# Reading an antibody interface, one mutation at a time

The target was an autophagy-related protein from flowering plants (Mesangiospermae), and the binder was an antibody Fv, a heavy-chain and a light-chain variable domain.

Target sequence: MAKSSFKLEHPLERRQAEAARIREKYPDRIPVIVEKAERSDIPDIDKKKYLVPADLTVGQFVYVVRKRIKLSAEKAIFIFVKNTLPSTAAMMSAIYEESKDEDGFLYMTYSGENTFGSM

Starting binder: VH: QVQLLESGGKLVKPGGSLRLSCAASGFTFKSHDMIWIRQAPGKGLEWISYIDPDGDDKIYADSLMGRFTISRDNAKNSLYLQMNSLRTEDTAVYYCAREANWPRDWDGIPGAFGHWGQGTLVTVSS VL: DIVMTQSPLSLPVTPGEPASISCRSSQSLLLENGNTNLEWYLQKPGQSPQLLIYLISIRDSGVPDRFSGSGSGTDFTLKISRVEAEDAGVYYCMQDFDNPYTFGGGTKVEIK

Structure prediction before any mutation:
Amino acid sequence: MAKSSFKLEHPLERRQAEAARIREKYPDRIPVIVEKAERSDIPDIDKKKYLVPADLTVGQFVYVVRKRIKLSAEKAIFIFVKNTLPSTAAMMSAIYEESKDEDGFLYMTYSGENTFGSM
Amino acid sequence: QVQLLESGGKLVKPGGSLRLSCAASGFTFKSHDMIWIRQAPGKGLEWISYIDPDGDDKIYADSLMGRFTISRDNAKNSLYLQMNSLRTEDTAVYYCAREANWPRDWDGIPGAFGHWGQGTLVTVSS
Amino acid sequence: DIVMTQSPLSLPVTPGEPASISCRSSQSLLLENGNTNLEWYLQKPGQSPQLLIYLISIRDSGVPDRFSGSGSGTDFTLKISRVEAEDAGVYYCMQDFDNPYTFGGGTKVEIK
């Protein structure tokens, strides 16, 4: 069962080339792929590729995702990195260095539940 | 280079109508959220309206009381504001603005309007 | 509507001195996972507004590091560590947490 549609749609060599190119062009930015967790009924995201400032916090990025999926303020959203819920105070640059994929992207998954669905 | 150019501002009488245009160039217009903002003489900024890339989601400030309509024509790279039942308090410079930092195929930070036009003056006076 | 209240209304500053501008929202801009968005704009004399800060603390490209934004909940601040003559103009905060988007009333920074 596929874990990332972006990885399924794009071979590794192309993903590596794109991440390297965008990091060279925008060295103060972090390339992030955002995808909905399987089985979550939270709204879909139309655009999955984000180029975020290095000093953005995880909590600030959660707001960006909320806005893009047009999630109402009373609904919860959780964003996971490698099935773990990062601190909202953490810097995206720190998360990137710790958890970037071999292709040079940081992968994040969002869900309406605070337990990452593996079922 | 990103350019936004408003036009159509002129003197109109109270109760009249006017359509403003915003011509966009130097970017993929159809991929961006757009807004209108106005500034009355000697006053601060007031957000007026928002439209999403497809024109499906339109939002208006309550102060307009349904008198204005935002629209876009993606084939012409143009944003519009139809203003009806104009009042003297609608006298202002009207700006269009585009969200910031949208590389092709990459999303940016929503709500950050980094590109503004020069504005067009609408005067509503008898 | 969320009302954004700025203070002071006018701020005369000697070049090289710091400046601080306050923006207060009529309701909390917090979500479960932290603060939301608060932006700062500068309108120099005779010009269109320009974006300085978004997401409370992130400088737009090309904005000097003497500008910094901070705040939480209802209270937000823009600081200029050493004011330069080119910093003169009217500063506006804006929230896009809820519709309609609303600006503060503005703070005019004047260089003495």

The site on the target combined helix residues (Glu18, Arg21, Ile22 and Lys25, then Gly59 to Arg68), strand residues (Arg29 and Lys49 to Pro53) and nearby loops. It was rich in lysine and arginine, but Ile22, Tyr50, Leu51, Val62 and Tyr63 offered greasy or aromatic surface between the charges.

The structures were predicted, and each effect came from comparing a model's scores for the interfaces; nothing was measured. Residues were numbered sequentially along each chain. In the starting design, the model could not say reliably where the antibody sat, so no contacts could be read from it. Each mutant was compared with the current lead, at first the starting design.

## Heavy-chain P110W

Predicted affinity for the target decreased following heavy-chain P110W, with the current lead as reference, so Pro110 was kept. The residue lay in CDR-H3, the third heavy-chain binding loop. Neither version was placed reliably, so contacts could not explain the drop. Tryptophan is far bulkier than proline, and the loop may not have accommodated it.

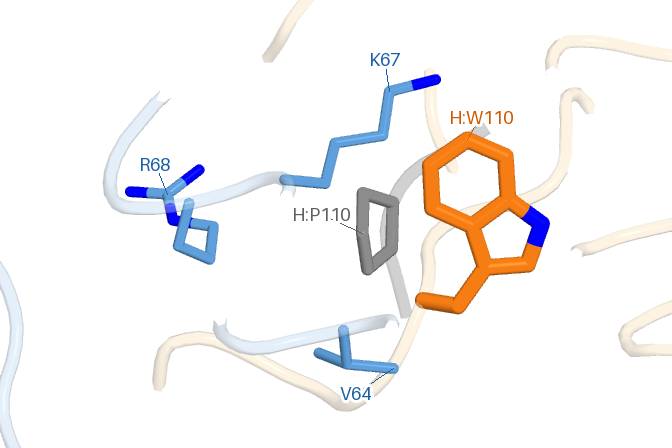
Close-up of heavy-chain P110W, with the old side chain in gray, the new one in orange and target residues Val64, Lys67 and Arg68 in blue. Each close-up shows one of several predicted models, with close polar atoms joined by dashes; some don't hold up in repeat predictions, and the text doesn't count them.

## Heavy-chain D107W with light-chain I58M

Heavy-chain D107W, made together with light-chain I58M, had a predicted effect that was neutral for binding, and the lead stayed as it was. Asp107 sat in CDR-H3 and Ile58 in CDR-L2. The first mutation exchanged a negative charge for a large aromatic ring; the second exchanged one greasy side chain for a more flexible one. With no dependable placement before or after, their separate effects stayed hidden.

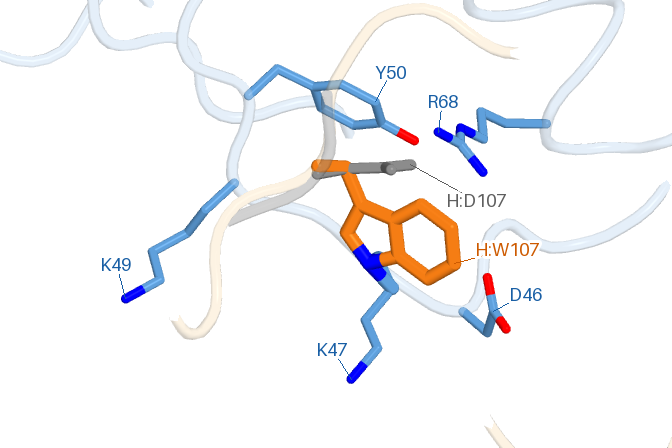
Close-up of heavy-chain D107W, with target residues Asp46, Lys47, Lys49, Tyr50 and Arg68 drawn.

## Light-chain N37D with light-chain L55F

The interaction between the target and the mutant carrying light-chain N37D and L55F was predicted to suffer, and neither mutation was carried forward. Asn37 belonged to CDR-L1 and Leu55 to CDR-L2. One change added a negative charge, the other a bulky ring. The binder remained unplaced, so the loss could not be assigned to either.

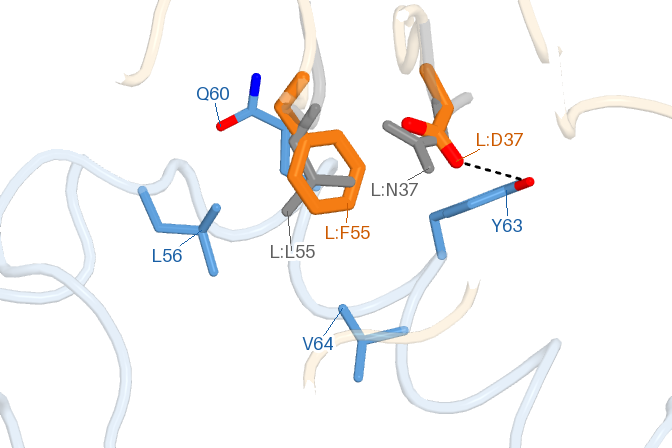
Close-up of light-chain L55F and N37D, with target residues Leu56, Gln60, Tyr63 and Val64 drawn.

## Heavy-chain G108Y with light-chain N37M

Heavy-chain G108Y plus light-chain N37M was predicted to be unfavorable for binding, so the lead kept Gly108 and Asn37. In CDR-H3, tyrosine put a large side chain where glycine had none; in CDR-L1, methionine replaced a polar residue with a greasy one. Again there were no reliable contacts to show which change mattered.

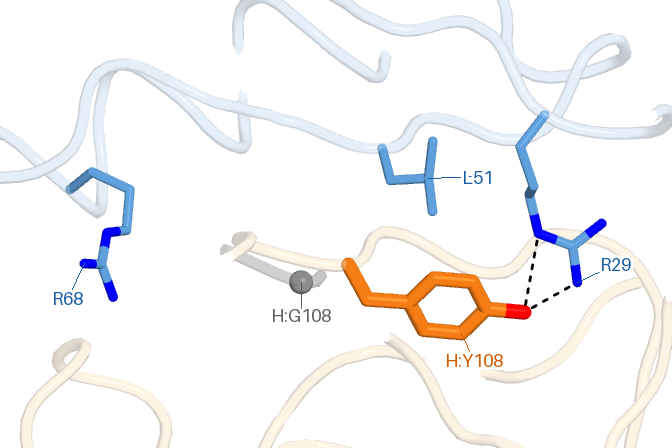
Close-up of heavy-chain G108Y, with target residues Arg29, Leu51 and Arg68 drawn.

## Heavy-chain W106D with light-chain L31F

Predicted affinity decreased following heavy-chain W106D and light-chain L31F, relative to the current lead, and both were dropped. The first swapped a large aromatic in CDR-H3 for a small, charged residue; the second enlarged a greasy side chain in CDR-L1. The pose was still uncertain, so this result said little about either residue alone.

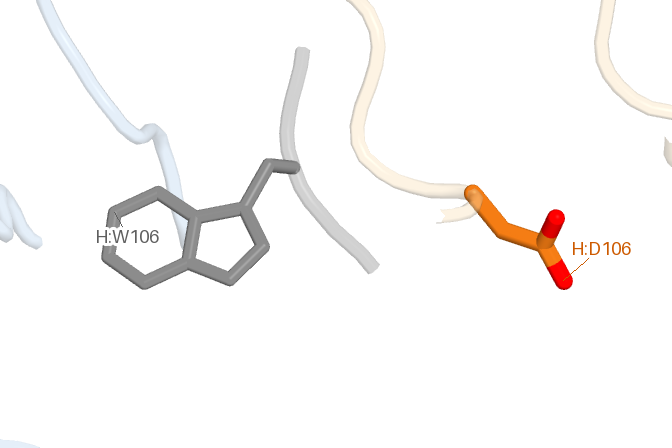
Close-up of heavy-chain W106D, with the old binder laid onto the new pose and no target residue close enough to be drawn.

## Light-chain L55V

For light-chain L55V, the predicted effect was neutral for binding, and Leu55 was retained. Valine is a slightly smaller greasy residue, so the character of this CDR-L2 position barely changed. That similarity may account for the result, though no trustworthy contacts were available to test the idea.

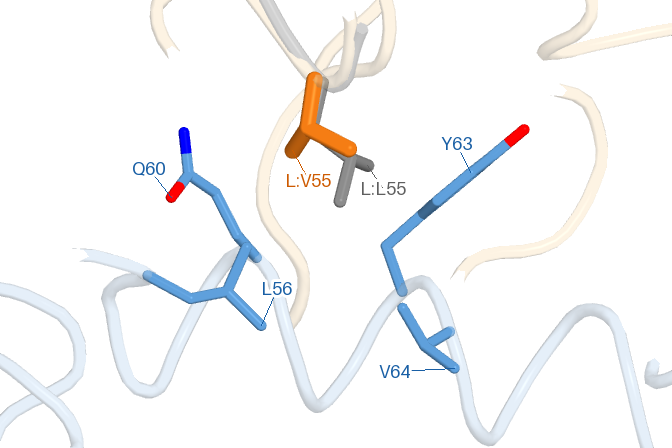
Close-up of light-chain L55V, with target residues Leu56, Gln60, Tyr63 and Val64 drawn.

## Heavy-chain G108V with light-chain N35S

The interaction between the target and the mutant carrying heavy-chain G108V and light-chain N35S was predicted to benefit, and this mutant became the current lead. Contacts could now be read. In CDR-L1, Ser35 packed against target Val62 and Tyr63, while Val108 in CDR-H3 had no lasting contact of its own. Serine's small size may have suited the close approach to Tyr63, but the pair was not separated, so neither mutation earned sole credit.

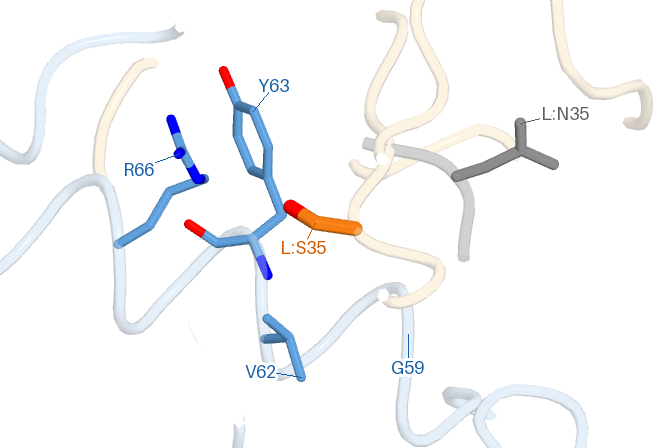
Close-up of light-chain N35S, with the old binder laid onto the new pose and target residues Gly59, Val62, Tyr63 and Arg66 drawn.

## Heavy-chain D107P with light-chain S57E

Heavy-chain D107P with light-chain S57E was predicted to be unfavorable for binding, and the lead was unchanged. In the lead, Asp107 packed against target Lys47, Tyr50 and Arg68 and formed a salt bridge with Arg68, while Ser57 in CDR-L2 hydrogen-bonded to Gln60. The mutant lost its reliable placement. Proline cannot replace aspartate's charge, a plausible part of the loss, but the effect of S57E could not be separated.

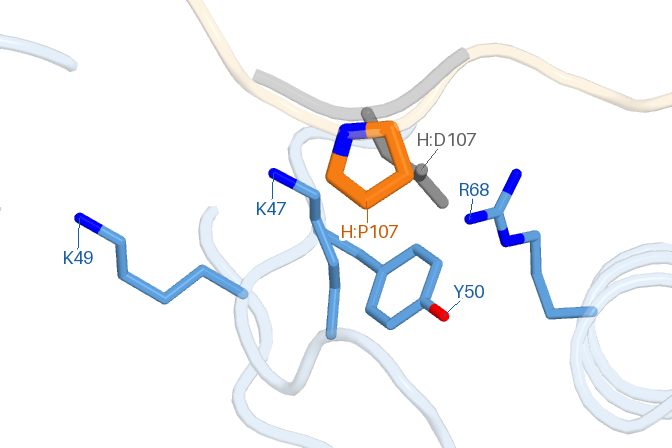
Close-up of heavy-chain D107P, with target residues Lys47, Lys49, Tyr50 and Arg68 drawn.

## Light-chain Y54R

Predicted affinity decreased following light-chain Y54R, compared with the current lead, so Tyr54 stayed. This framework residue beside CDR-L2 made only a glancing contact with target Pro53, and the mutant could not be placed dependably. So slight a contact did not explain the drop, although another positive charge near a basic surface may have been unwelcome.

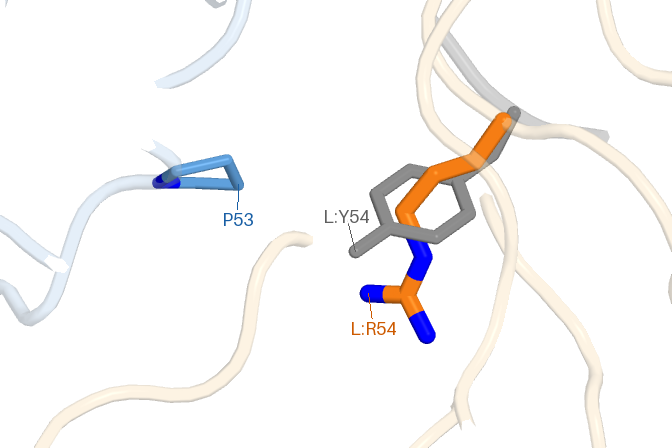
Close-up of light-chain Y54R, with target residue Pro53 drawn.

## Heavy-chain W106D

Heavy-chain W106D, now tested alone, had a predicted effect that was favorable for binding, and it was carried forward. Trp106 had packed against target Ile22, Lys49, Tyr50 and Leu51; Asp106 held no lasting contact. The pose shifted, however. The salt bridge to target Lys70 passed from heavy-chain Asp52 to Asp33, and the backbone of heavy-chain Pro103 hydrogen-bonded to Arg29. The gain may therefore have come from the binder resettling once a bulky side chain was gone, rather than from the aspartate itself.

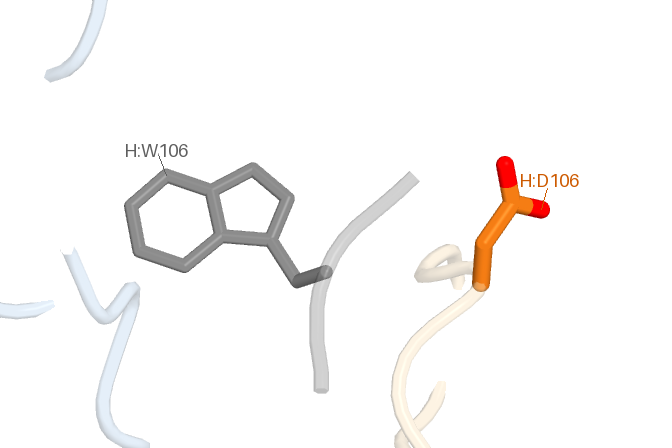
Close-up of heavy-chain W106D, with the old binder laid onto the new pose and no target residue close enough to be drawn.

## Light-chain L31F

The interaction between the target and the light-chain L31F mutant was predicted to suffer, and Leu31 was kept. Leucine already packed against target Tyr63 and Arg66, and phenylalanine added Ala73. Elsewhere, though, the heavy chain lost Asp107's salt bridge with Arg68 and Pro103's backbone hydrogen bond to Arg29. Those polar losses may have outweighed the local gain.

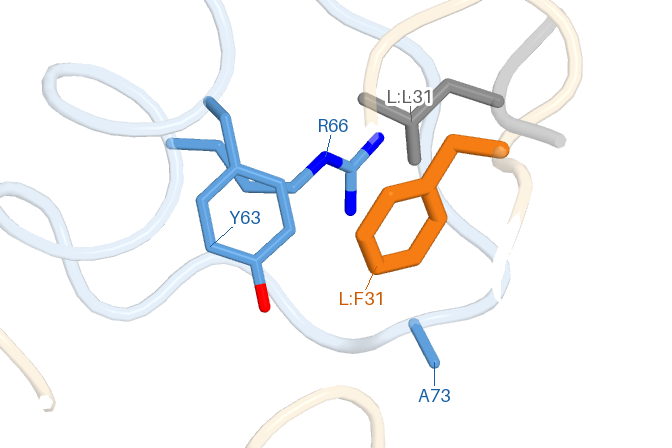
Close-up of light-chain L31F, with target residues Tyr63, Arg66 and Ala73 drawn.

## Light-chain N33D

Light-chain N33D was predicted to be favorable for binding, and it joined the current lead. Asn33, in CDR-L1, had packed against target Thr88. Asp33 instead formed a salt bridge with Arg66, packed against Ile77 and hydrogen-bonded to that residue's backbone. The pose shifted too, and heavy-chain Asp107 lost a salt bridge with Lys47. The likeliest reason for the gain was the new negative charge meeting a positive one.

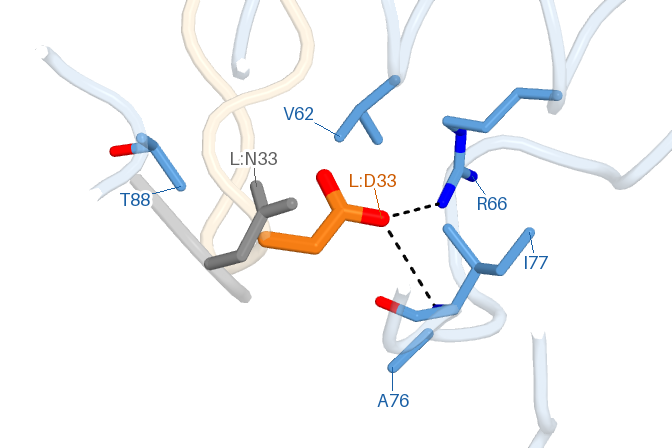
Close-up of light-chain N33D, with target residues Val62, Arg66, Ala76, Ile77 and Thr88 drawn.

## Light-chain I56S

Predicted affinity decreased sharply following light-chain I56S, with the current lead as reference, and Ile56 was retained. This CDR-L2 residue only grazed target Gln60, yet the mutant had no reliable placement at all. Serine is smaller and more polar, but the contacts did not explain so large a fall.

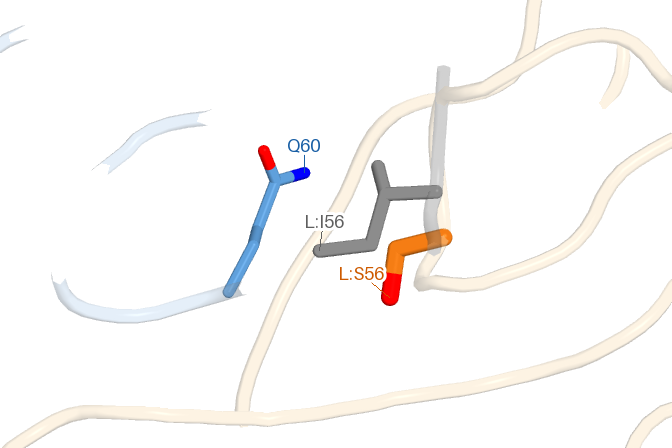
Close-up of light-chain I56S, with target residue Gln60 drawn.

## Heavy-chain D107Y

The predicted effect of heavy-chain D107Y was favorable for binding, and the mutant became the current lead. Asp107 had hydrogen-bonded to the backbone of target Leu51. Tyr107 hydrogen-bonded to Glu18 and packed against Glu18, Ile22, Lys49, Tyr50, Leu51 and Phe105. Neighboring Asp105 also gained salt bridges with Arg21 and Lys25. Tyrosine probably suited this mixed patch because it offered both a broad ring and a polar group.

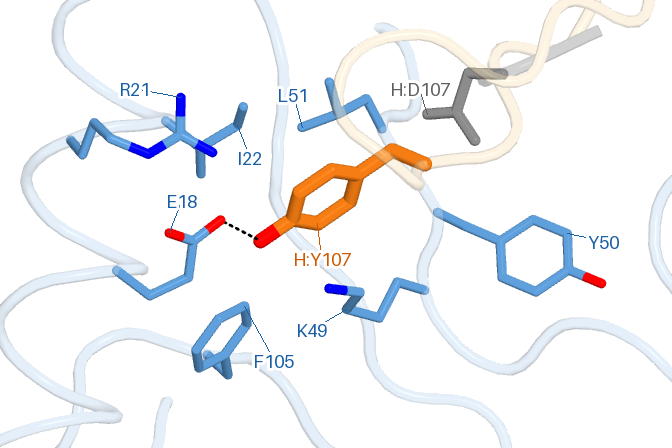
Close-up of heavy-chain D107Y, with the old binder laid onto the new pose and target residues Glu18, Arg21, Ile22, Lys49, Tyr50, Leu51 and Phe105 drawn.

## Heavy-chain Y107F with light-chain D33T

The interaction between the target and the mutant carrying heavy-chain Y107F and light-chain D33T was predicted to suffer, so both original residues stayed. Phe107 kept the packing of Tyr107 but lost the hydrogen bond to Glu18. Thr33 lost the salt bridge with Arg66 and the hydrogen bond to the backbone of Ile77, packing against Phe78 instead. Lost polar contacts offered a sensible explanation, but not a way to divide the blame.

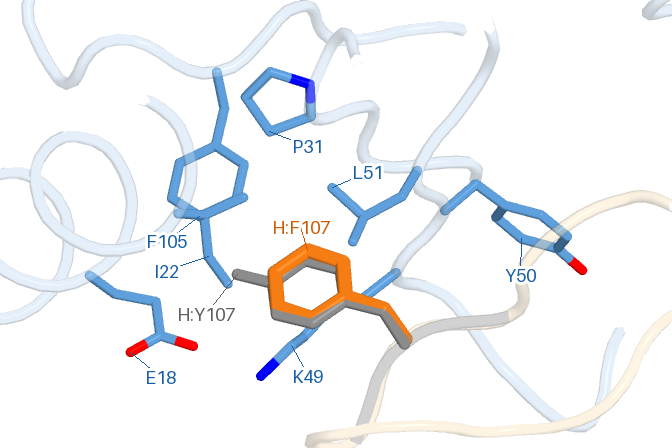
Close-up of heavy-chain Y107F, with target residues Glu18, Ile22, Pro31, Lys49, Tyr50, Leu51 and Phe105 drawn.

## Light-chain L31F with light-chain I58M

Light-chain L31F together with I58M was predicted to be favorable for binding, and both were carried forward. Leu31 had packed against target Arg66 alone; Phe31 reached Tyr63, Arg66 and Ala73. Met58 kept Ile58's packing against Pro53 and Leu56 and added Gln60. Wider greasy contact may explain the gain. L31F had fared worse alone in an earlier lead, so its value may have depended on its surroundings or on its partner.

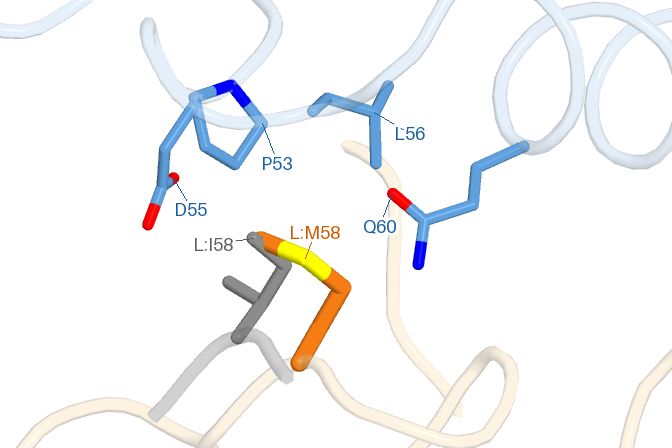
Close-up of light-chain I58M, with target residues Pro53, Asp55, Leu56 and Gln60 drawn.

## The final design

The last mutant was the overall best, with predicted binding far better than the starting design's and a confidently modelled interface. It carried heavy-chain W106D, D107Y and G108V, and light-chain L31F, N33D, N35S and I58M.

Final binder: VH: QVQLLESGGKLVKPGGSLRLSCAASGFTFKSHDMIWIRQAPGKGLEWISYIDPDGDDKIYADSLMGRFTISRDNAKNSLYLQMNSLRTEDTAVYYCAREANWPRDDYVIPGAFGHWGQGTLVTVSS VL: DIVMTQSPLSLPVTPGEPASISCRSSQSLLFEDGSTNLEWYLQKPGQSPQLLIYLISMRDSGVPDRFSGSGSGTDFTLKISRVEAEDAGVYYCMQDFDNPYTFGGGTKVEIK

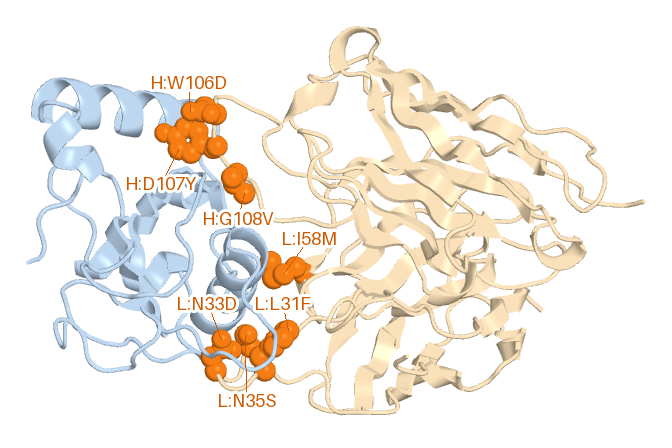
The whole final complex, with the target in pale blue, the binder in pale orange and the side chains that differ from the start as orange spheres.

## What this target wants from a binder

The predictions favored negative charge where the target was basic. Light-chain Asp33 paired with Arg66, and in the final model heavy-chain Asp105 met Arg21 and Lys25, Asp106 met Lys49, Asp57 met Lys70, and light-chain Asp96 met Lys67. Of these, only positions 33 and 106 were mutated, and W106D helped alone but not beside L31F in the unplaced starting design.

At heavy-chain 107, they favored an aromatic ring with a polar group, set among Glu18, Ile22, Tyr50, Leu51 and Phe105. Proline and phenylalanine there accompanied losses, though each came with a second mutation. Around Tyr63 and Gln60, the light chain did best with small Ser35, broad Phe31 and flexible Met58, with the caution that the last two succeeded together.

The predictions advised against serine at light-chain 56, arginine at light-chain 54 and tryptophan at heavy-chain 110, all tested alone. They also gave no support for replacing light-chain Asn37 or Ser57, though those changes were only tried in pairs.